Interviewer: What is the starting design, and how does it sit on its target?

Designer: It is a 74-residue minibinder against a head-tail adaptor protein from Glycomyces, or possibly one domain of it. Every structure and binding effect here is computed, not measured.

Target sequence: MSLLSLWKQHTVTIEPHLGTNGYGQDMFGPAVEVQGWLEQKVKNIRDENGSETVSTAQFYCELGTSAPPRSRGTFPDGRTSLVILSAPMDAGTLPLPEHLVIHFE

Starting binder sequence: SLKRFMRLLKELEIGLETGKMSKKDFERVVKEADEELDRIVEGAEDKEKMQPAADFMKVVLKGMLAYYNKYINN

The two are predicted to dock like this:
């Protein structure tokens, strides 16, 4: 067991946004349970278009997680939120693996 | 400061593997590691790059502490 993976103690269910159909309805892929670390903090971020917006939750998870903007996440308490942005991150000089930060509304 | 952070992190890993570190000592070392990350960011040439890396390392520390409290709790 990698001790540097012990931080993945929360489960968020993610329904990846697949686009819109010909009727303008959002389409979602199958729900996937993702292990990671959920923090509910207010942060100012820039969305995919470069516009400043507010994220109220951040989910740290594996880099390969599929959560494009407008994906739907369900938190452990049952509340849902939409993905603003998924940011792949490296650890720089610190001894950590690459990871993904998913910013929720 | 990076060398000190690495020693503190290793101490926590050993504490988790052996289960012999007291709750007080574990919490103290977590706090010291968290503070050392703040010093690493303050001394960094590129704080914008270093701060997100430090933020993730703080998540790792929180995860270690949560694991300790749940499964060891001496």

The binder's third helix makes most of the contact. Its Phe56, Val59 and Val60 lie against a largely nonpolar target surface formed by Trp7, Trp37, Tyr60, Leu96 and His99. Binder Lys62 forms a salt bridge with target Glu39, and the backbone of binder Gly63 hydrogen-bonds to target Gln9. The first helix reaches target Leu3 and Pro95, and the second touches Leu94.

Interviewer: Does Val60Ile reduce how well the binder holds onto the target?

Designer: No, the predicted hold is about the same. This third-helix residue keeps target Trp7 and trades Leu96 for Leu4. Binder Phe56 gains target Pro97, while contacts with target Leu94 and Ala91 disappear. The gains and losses may cancel, and the starting sequence remains the working design.

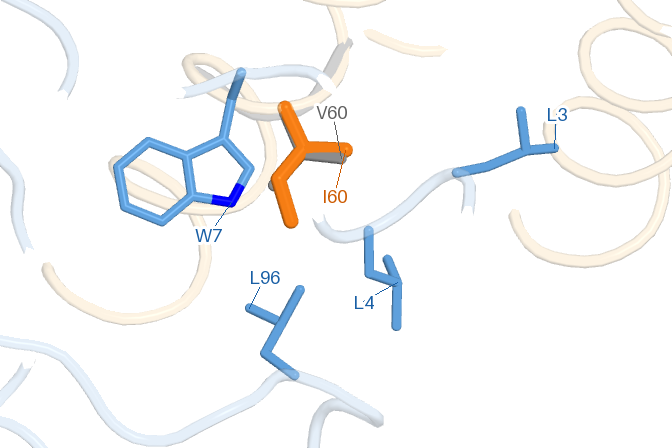
Val60Ile near target Leu3, Leu4, Trp7 and Leu96, with the old side chain gray, the new one orange and target residues blue. Here and below, any dashes link polar atoms that lie close in one sampled model; the text goes by what most predictions agree on, which may be fewer bonds.

Interviewer: Does Glu17Asp/Ala66Asp hurt binding?

Designer: Yes, it hurts predicted binding, so the pair is dropped. Originally Glu17, in the first helix, grazes target Leu3, and Ala66, in the third, grazes target Gln9 and Trp37. With both edits, the binder cannot be placed reliably. Aspartate is a poor helix former, and its charge may be unwelcome beside tryptophan, but neither edit can be blamed alone.

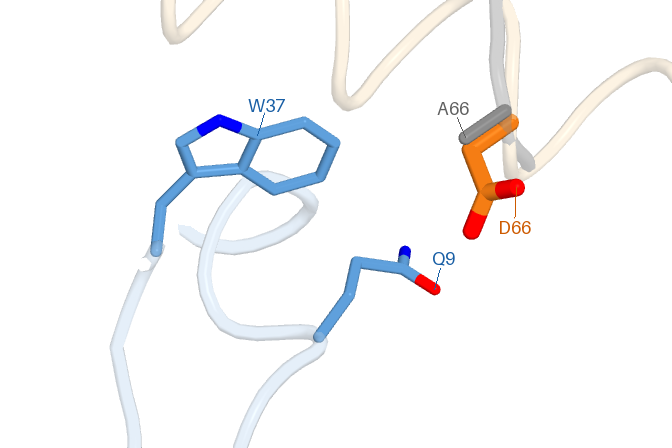
Ala66Asp beside target Gln9 and Trp37.

Interviewer: Can you tell me whether Pro52Ala/Ala53Glu improves or worsens binding?

Designer: It improves predicted binding, and this becomes the working design. Both positions lie early in the third helix. Ala52 largely gives up the proline's contact with target Met89. Ala53 rested on target Ala91, whereas Glu53 lies against Gly92 and Leu94 and hydrogen-bonds to the backbone of Thr93 and Leu94. Binder Met50 also gains target Thr93 and Phe56 gains Pro97, though Val60 loses Leu96. A carboxylate suits a loop's exposed backbone amides, but this step cannot divide the credit between the edits.

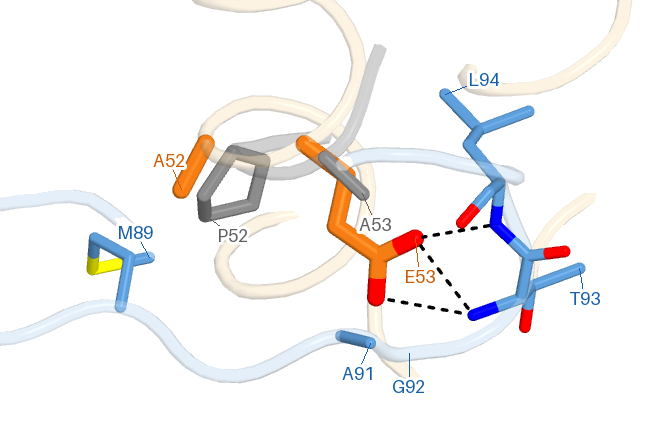
Pro52Ala/Ala53Glu beside target Met89 and the loop from Ala91 to Leu94.

Interviewer: Does Ala54Lys loosen the binder's hold?

Designer: No, the computed hold is essentially unaffected. Either residue at this third-helix position only brushes target Leu94, so the added length and charge seem to find no partner. Ala54 stays.

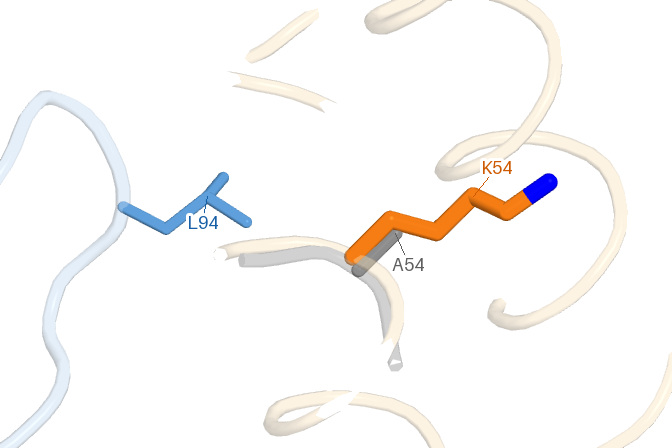
Ala54Lys near target Leu94.

Interviewer: Is Phe56Leu harmful to binding?

Designer: Yes, predicted binding is far worse. Phe56 sits among target Trp7, Tyr60, Leu96, Pro97 and His99. Leucine picks up Met89 but loses Trp7 and Pro97. Binder Leu16 and Glu17 also come away from target Leu3, although Met57 gains Pro95 and Ala66 gains Trp37. I infer that this site needs the breadth of an aromatic ring, which a smaller nonpolar group cannot supply. Phe56 stays.

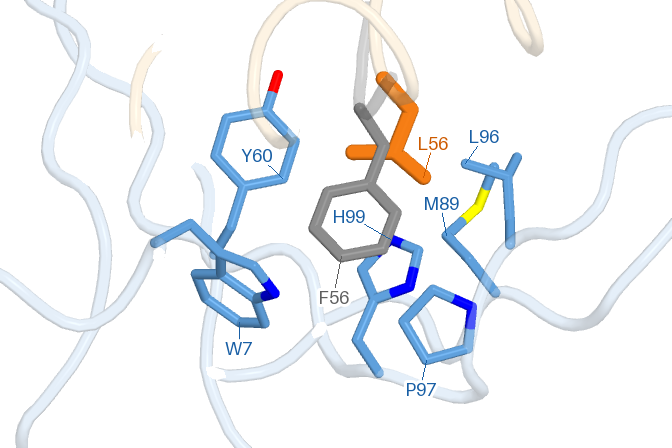
Phe56Leu among target Trp7, Tyr60, Met89, Leu96, Pro97 and His99.

Interviewer: Can you tell me whether Val59Pro improves or worsens binding to the target?

Designer: It worsens predicted binding, so valine is retained. Val59 touches target Trp7, Trp37, Glu39 and Tyr60. Proline keeps only Trp37 and Tyr60, and binder Glu17 loses target Leu3. Proline also lacks the amide hydrogen needed for helical hydrogen bonding, so it may distort the third helix.

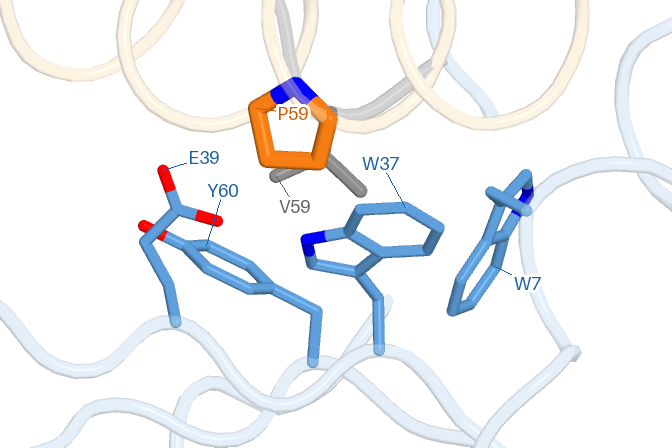
Val59Pro against target Trp7, Trp37, Glu39 and Tyr60.

Interviewer: Does Glu53Lys weaken the hold on the target?

Designer: Yes, the modelled hold is reduced. Lysine keeps target Gly92 and forms a salt bridge with Asp90, but gives up Leu94 and the hydrogen bonds to the loop backbone. Binder Met50 loses target Thr93, while Phe5 gains Pro95. Lysine cannot accept hydrogen bonds as glutamate does, and the salt bridge apparently fails to compensate. Glu53 stays.

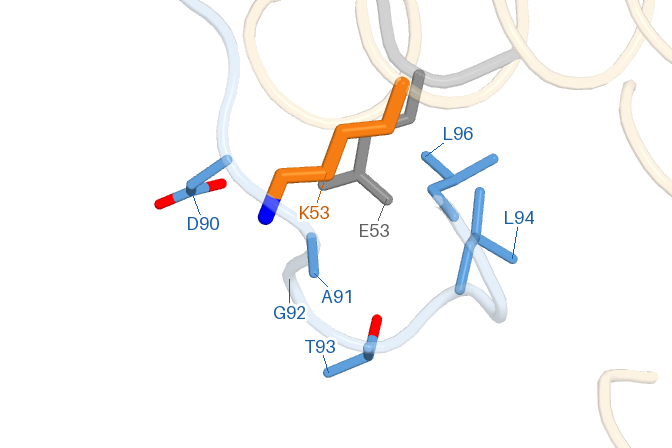
Glu53Lys beside the target stretch from Asp90 to Leu96.

Interviewer: Does binding suffer with Glu53Asp/Lys62Glu?

Designer: Yes, it is predicted to suffer, and neither edit is kept. Asp53 touches target Leu94 and Leu96 without the backbone hydrogen bonds, perhaps because it is too short. Glu62 keeps target Trp37 and removes a like-charge pairing with Lys41, but forfeits the salt bridge to Glu39. Binder Met57 gains target Pro95. Either polar loss could account for the decline.

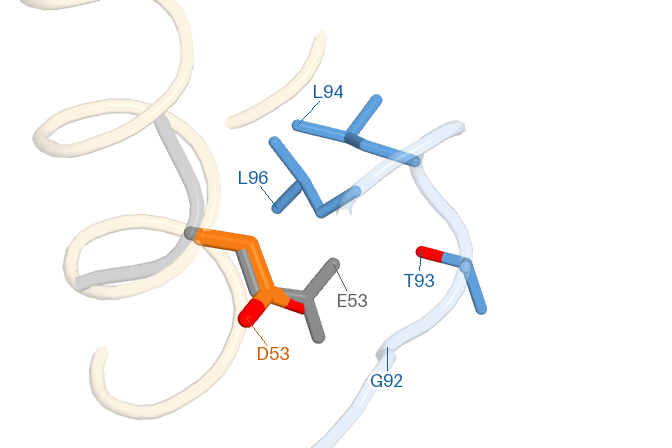
Glu53Asp near target Gly92, Thr93, Leu94 and Leu96.

Interviewer: Can you tell me whether Leu16Phe helps or hinders binding?

Designer: It helps in the prediction, and joins the working design. Leu16, in the first helix, rests on target Leu3. Phenylalanine keeps that contact and reaches Leu6, although neighbouring binder Glu17 loses Leu3. The larger ring plausibly covers more of the nonpolar face of the target's N-terminal helix.

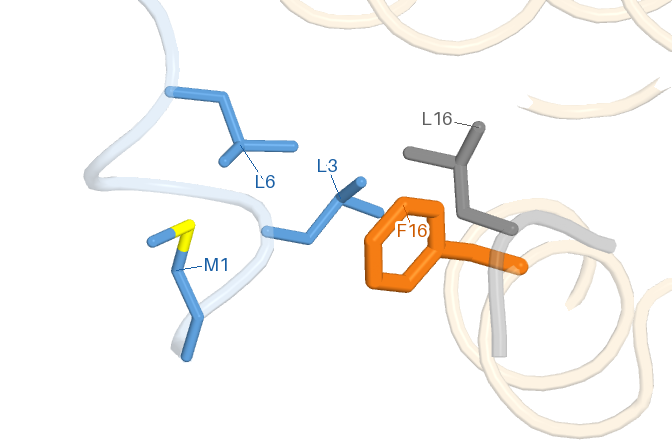
Leu16Phe beside target Met1, Leu3 and Leu6.

Interviewer: Does Leu12Pro/Glu53Phe reduce the binder's hold?

Designer: Yes, the predicted hold is much reduced, so the pair is discarded. Position 12 only skims target Leu3 either way, but proline could disrupt the first helix. Phe53 touches target Leu96 in place of Gly92, Thr93 and Leu94, and loses the backbone hydrogen bonds. Binder Phe5, Leu37 and Met50 also lose their contacts with that loop, while Glu13 gains a hydrogen bond to target Ser2. Both edits may contribute.

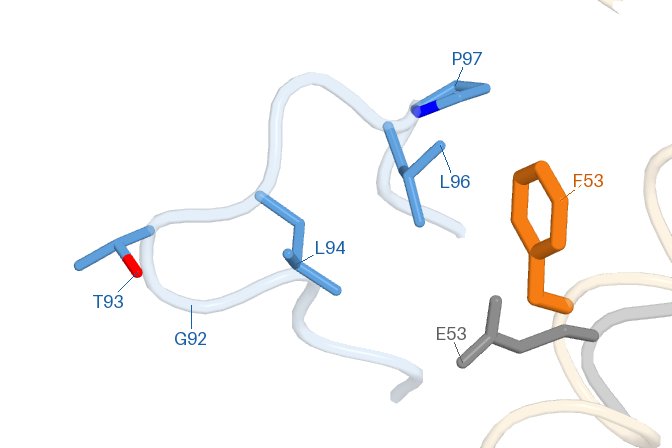
Glu53Phe near target Gly92, Thr93, Leu94, Leu96 and Pro97.

Interviewer: Does Phe5Tyr/Phe56Leu hurt binding?

Designer: Yes, computed binding is far worse, and the working design stands. In the first helix, Tyr5 retains little of phenylalanine's contact with target Leu94. Leu56 again loses target Trp7 and Pro97. Since Phe56Leu alone caused a large predicted drop, it could explain this one, leaving the tyrosine's effect unknown.

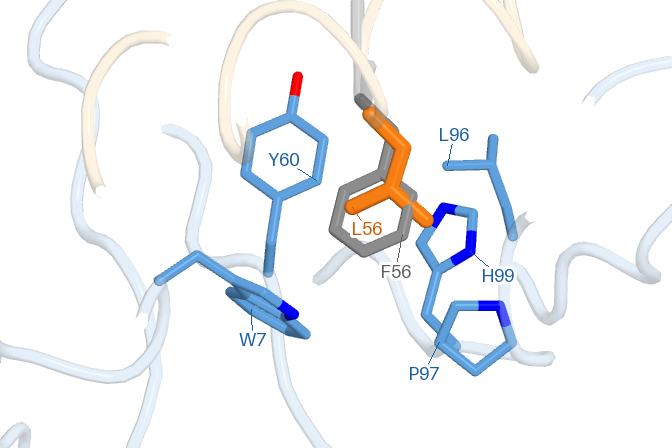
Phe56Leu among target Trp7, Tyr60, Leu96, Pro97 and His99.

Interviewer: Does Val29Ile improve or worsen binding?

Designer: Neither; it looks neutral in the prediction. This second-helix position has no lasting contact with the target as either residue, so an extra methyl group probably matters little. Val29 stays.

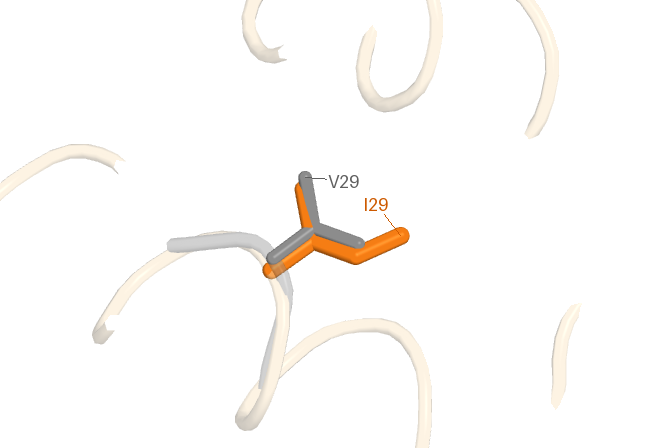
Val29Ile, with no target residue close enough to be drawn.

Interviewer: Does Val60Phe loosen the hold on the target?

Designer: Yes, the predicted hold is far weaker. Val60 now sits against target Leu4 and Trp7. Phenylalanine keeps Trp7 but exchanges Leu4 for Leu3 and Leu96, and binder Met64 loses target Leu3. Since isoleucine was tolerated earlier, this site seems to accept a modest increase in size but not a bulky ring. Val60 is retained.

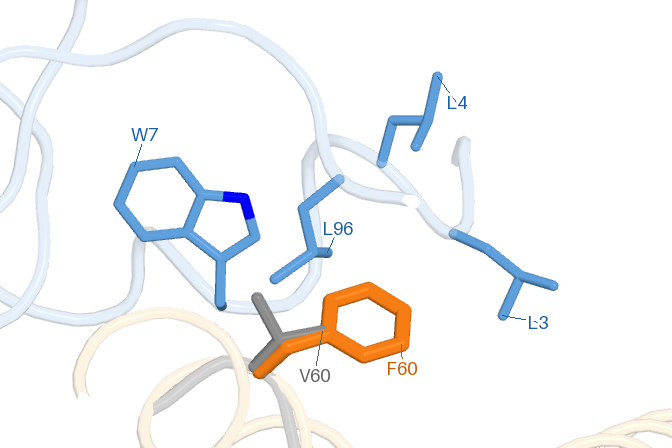
Val60Phe among target Leu3, Leu4, Trp7 and Leu96.

Interviewer: Is Met50Ser/Val59Met bad for binding?

Designer: Yes, predicted binding is much worse, and both edits are dropped. Beforehand, binder Met50 rests on target Thr93, and Val59 nestles among target Trp7, Trp37, Glu39 and Tyr60. Afterwards there is no dependable binding position, so new contacts cannot be read. Serine may be too small or methionine too long, but this step cannot say which.

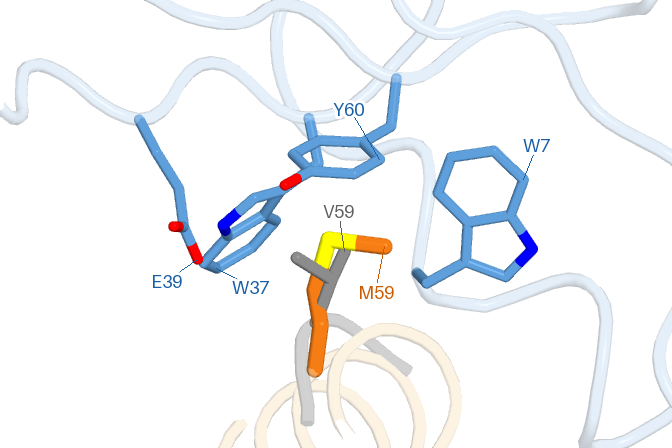
Val59Met beside target Trp7, Trp37, Glu39 and Tyr60.

Interviewer: Can you tell me whether Lys49Arg strengthens or weakens binding?

Designer: Neither, according to the prediction. Lys49, early in the third helix, grazes target Gly92. Arginine extends to Met89, Asp90 and Ala91, but only lightly, and forms no salt bridge with Asp90. Such glancing contact seems to add little, so Lys49 stays.

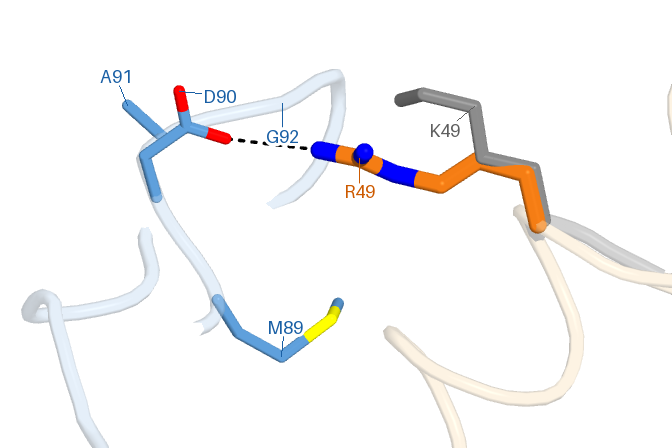
Lys49Arg near target Met89, Asp90, Ala91 and Gly92.

Interviewer: Does Leu9Asp reduce how well the binder holds on?

Designer: Yes, the modelled hold is reduced, and leucine stays. Leu9, in the first helix, lightly touches target Leu4 and Pro95. Aspartate keeps no consistent contact, and binder Val60 loses target Leu4. A charge in these nonpolar surroundings may disturb the interface or the binder's own packing.

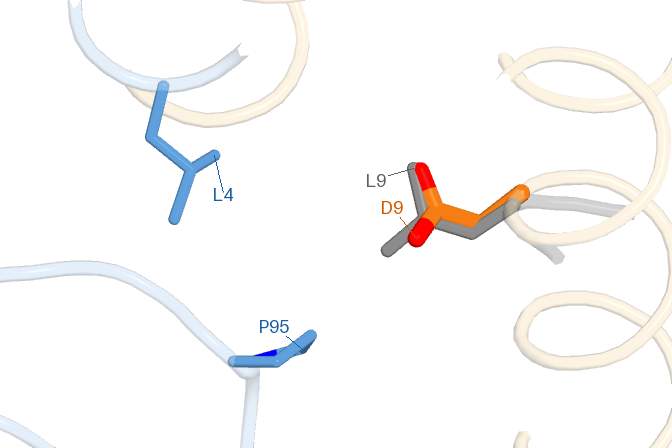
Leu9Asp near target Leu4 and Pro95.

Interviewer: Does Phe5His hurt binding?

Designer: No, it helps predicted binding and enters the working design. Phe5 lies against target Leu94, whereas the smaller, more polar histidine only brushes it. No new interaction appears, so the contacts do not explain the gain.

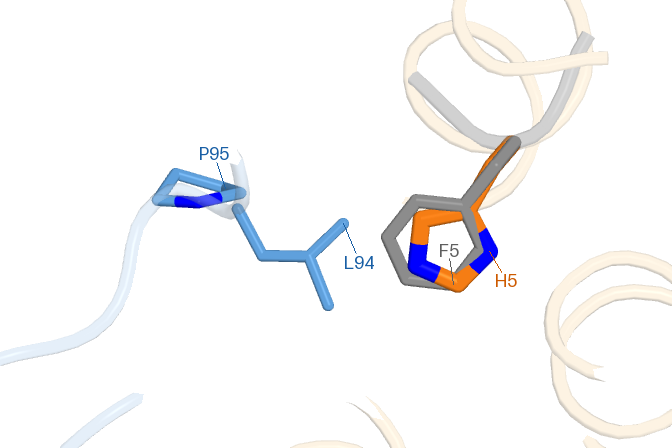
Phe5His near target Leu94 and Pro95.

Interviewer: Does Glu53Val/Val59Leu improve or worsen binding to the target?

Designer: It greatly worsens predicted binding, so neither edit is carried forward. No trustworthy arrangement of the complex emerges. Valine's side chain cannot make Glu53's hydrogen bonds to the backbone of target Thr93 and Leu94, and leucine may fit poorly where Val59 meets target Trp7, Trp37 and Tyr60. Their separate effects remain unknown.

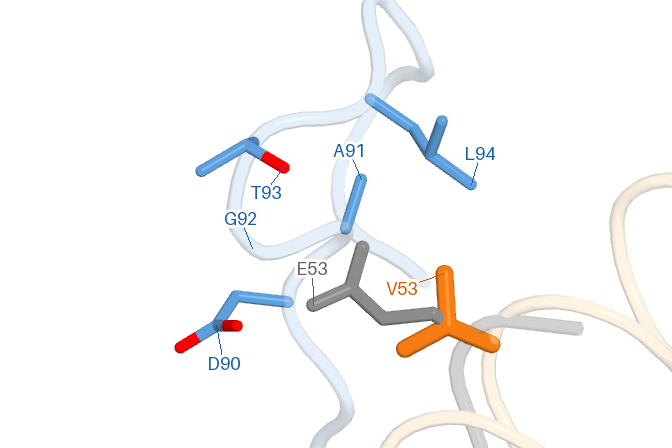
Glu53Val beside the target stretch from Asp90 to Leu94.

Interviewer: Does Leu2Phe/Met57Ala weaken the binder's hold?

Designer: No, the computed hold is about the same, and the working design is unchanged. In the first helix, Leu2 skims target Thr93 and Leu94, while Phe2 settles against Leu94 and Pro95. In the third, Met57 covers target Leu94, Pro95 and Leu96, but alanine keeps only Leu96. Binder Met50 gains target Leu94, Leu37 loses it, and Val59 loses Glu39. The new ring may replace what the methionine gives up.

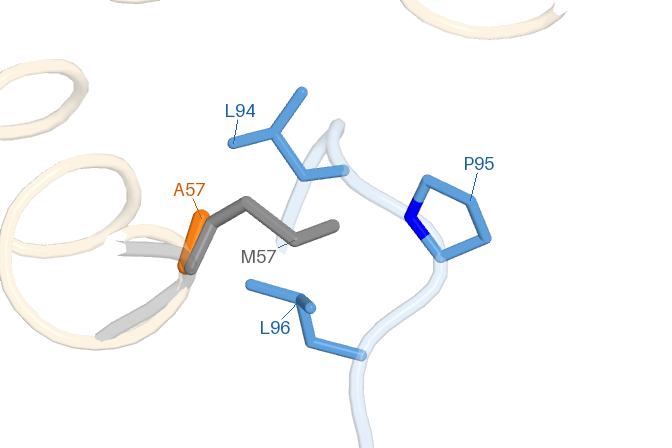
Met57Ala beside target Leu94, Pro95 and Leu96.

Interviewer: Which design comes out best overall?

Designer: The one carrying Phe5His/Leu16Phe/Pro52Ala/Ala53Glu. Its predicted binding is far better than the starting design's, and its interface is modelled with confidence.

Final binder sequence: SLKRHMRLLKELEIGFETGKMSKKDFERVVKEADEELDRIVEGAEDKEKMQAEADFMKVVLKGMLAYYNKYINN

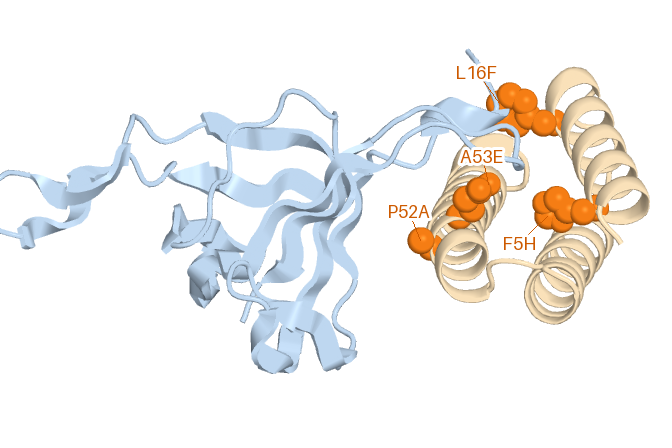
The whole final complex, with the target pale blue, the binder pale orange and the side chains that differ from the start as orange spheres.

Interviewer: What does this target want from a binder?

Designer: The predictions favor a helix laid across the target's nonpolar surface, with binder Phe56 spanning target Trp7, Tyr60, Leu96, Pro97 and His99. Beside it, they favor compact branched side chains: valine at binder position 59, and valine or isoleucine at 60. They favor glutamate at 53, apparently for its reach to the backbone of target Thr93 and Leu94. In the first helix, they favor phenylalanine at 16 against target Leu3 and Leu6, leucine at 9 and, for unclear reasons, histidine at 5. The final model also has salt bridges from binder Asp55 to target Lys43 and binder Lys62 to target Glu39, though neither is tested alone.

The predictions disfavor shrinking Phe56 to leucine, crowding position 60 with a ring, putting proline at 59, reversing the charge at 53 and placing aspartate at 9. The edits tried at binder positions 29, 49 and 54, which touch the target lightly or not at all, make little predicted difference.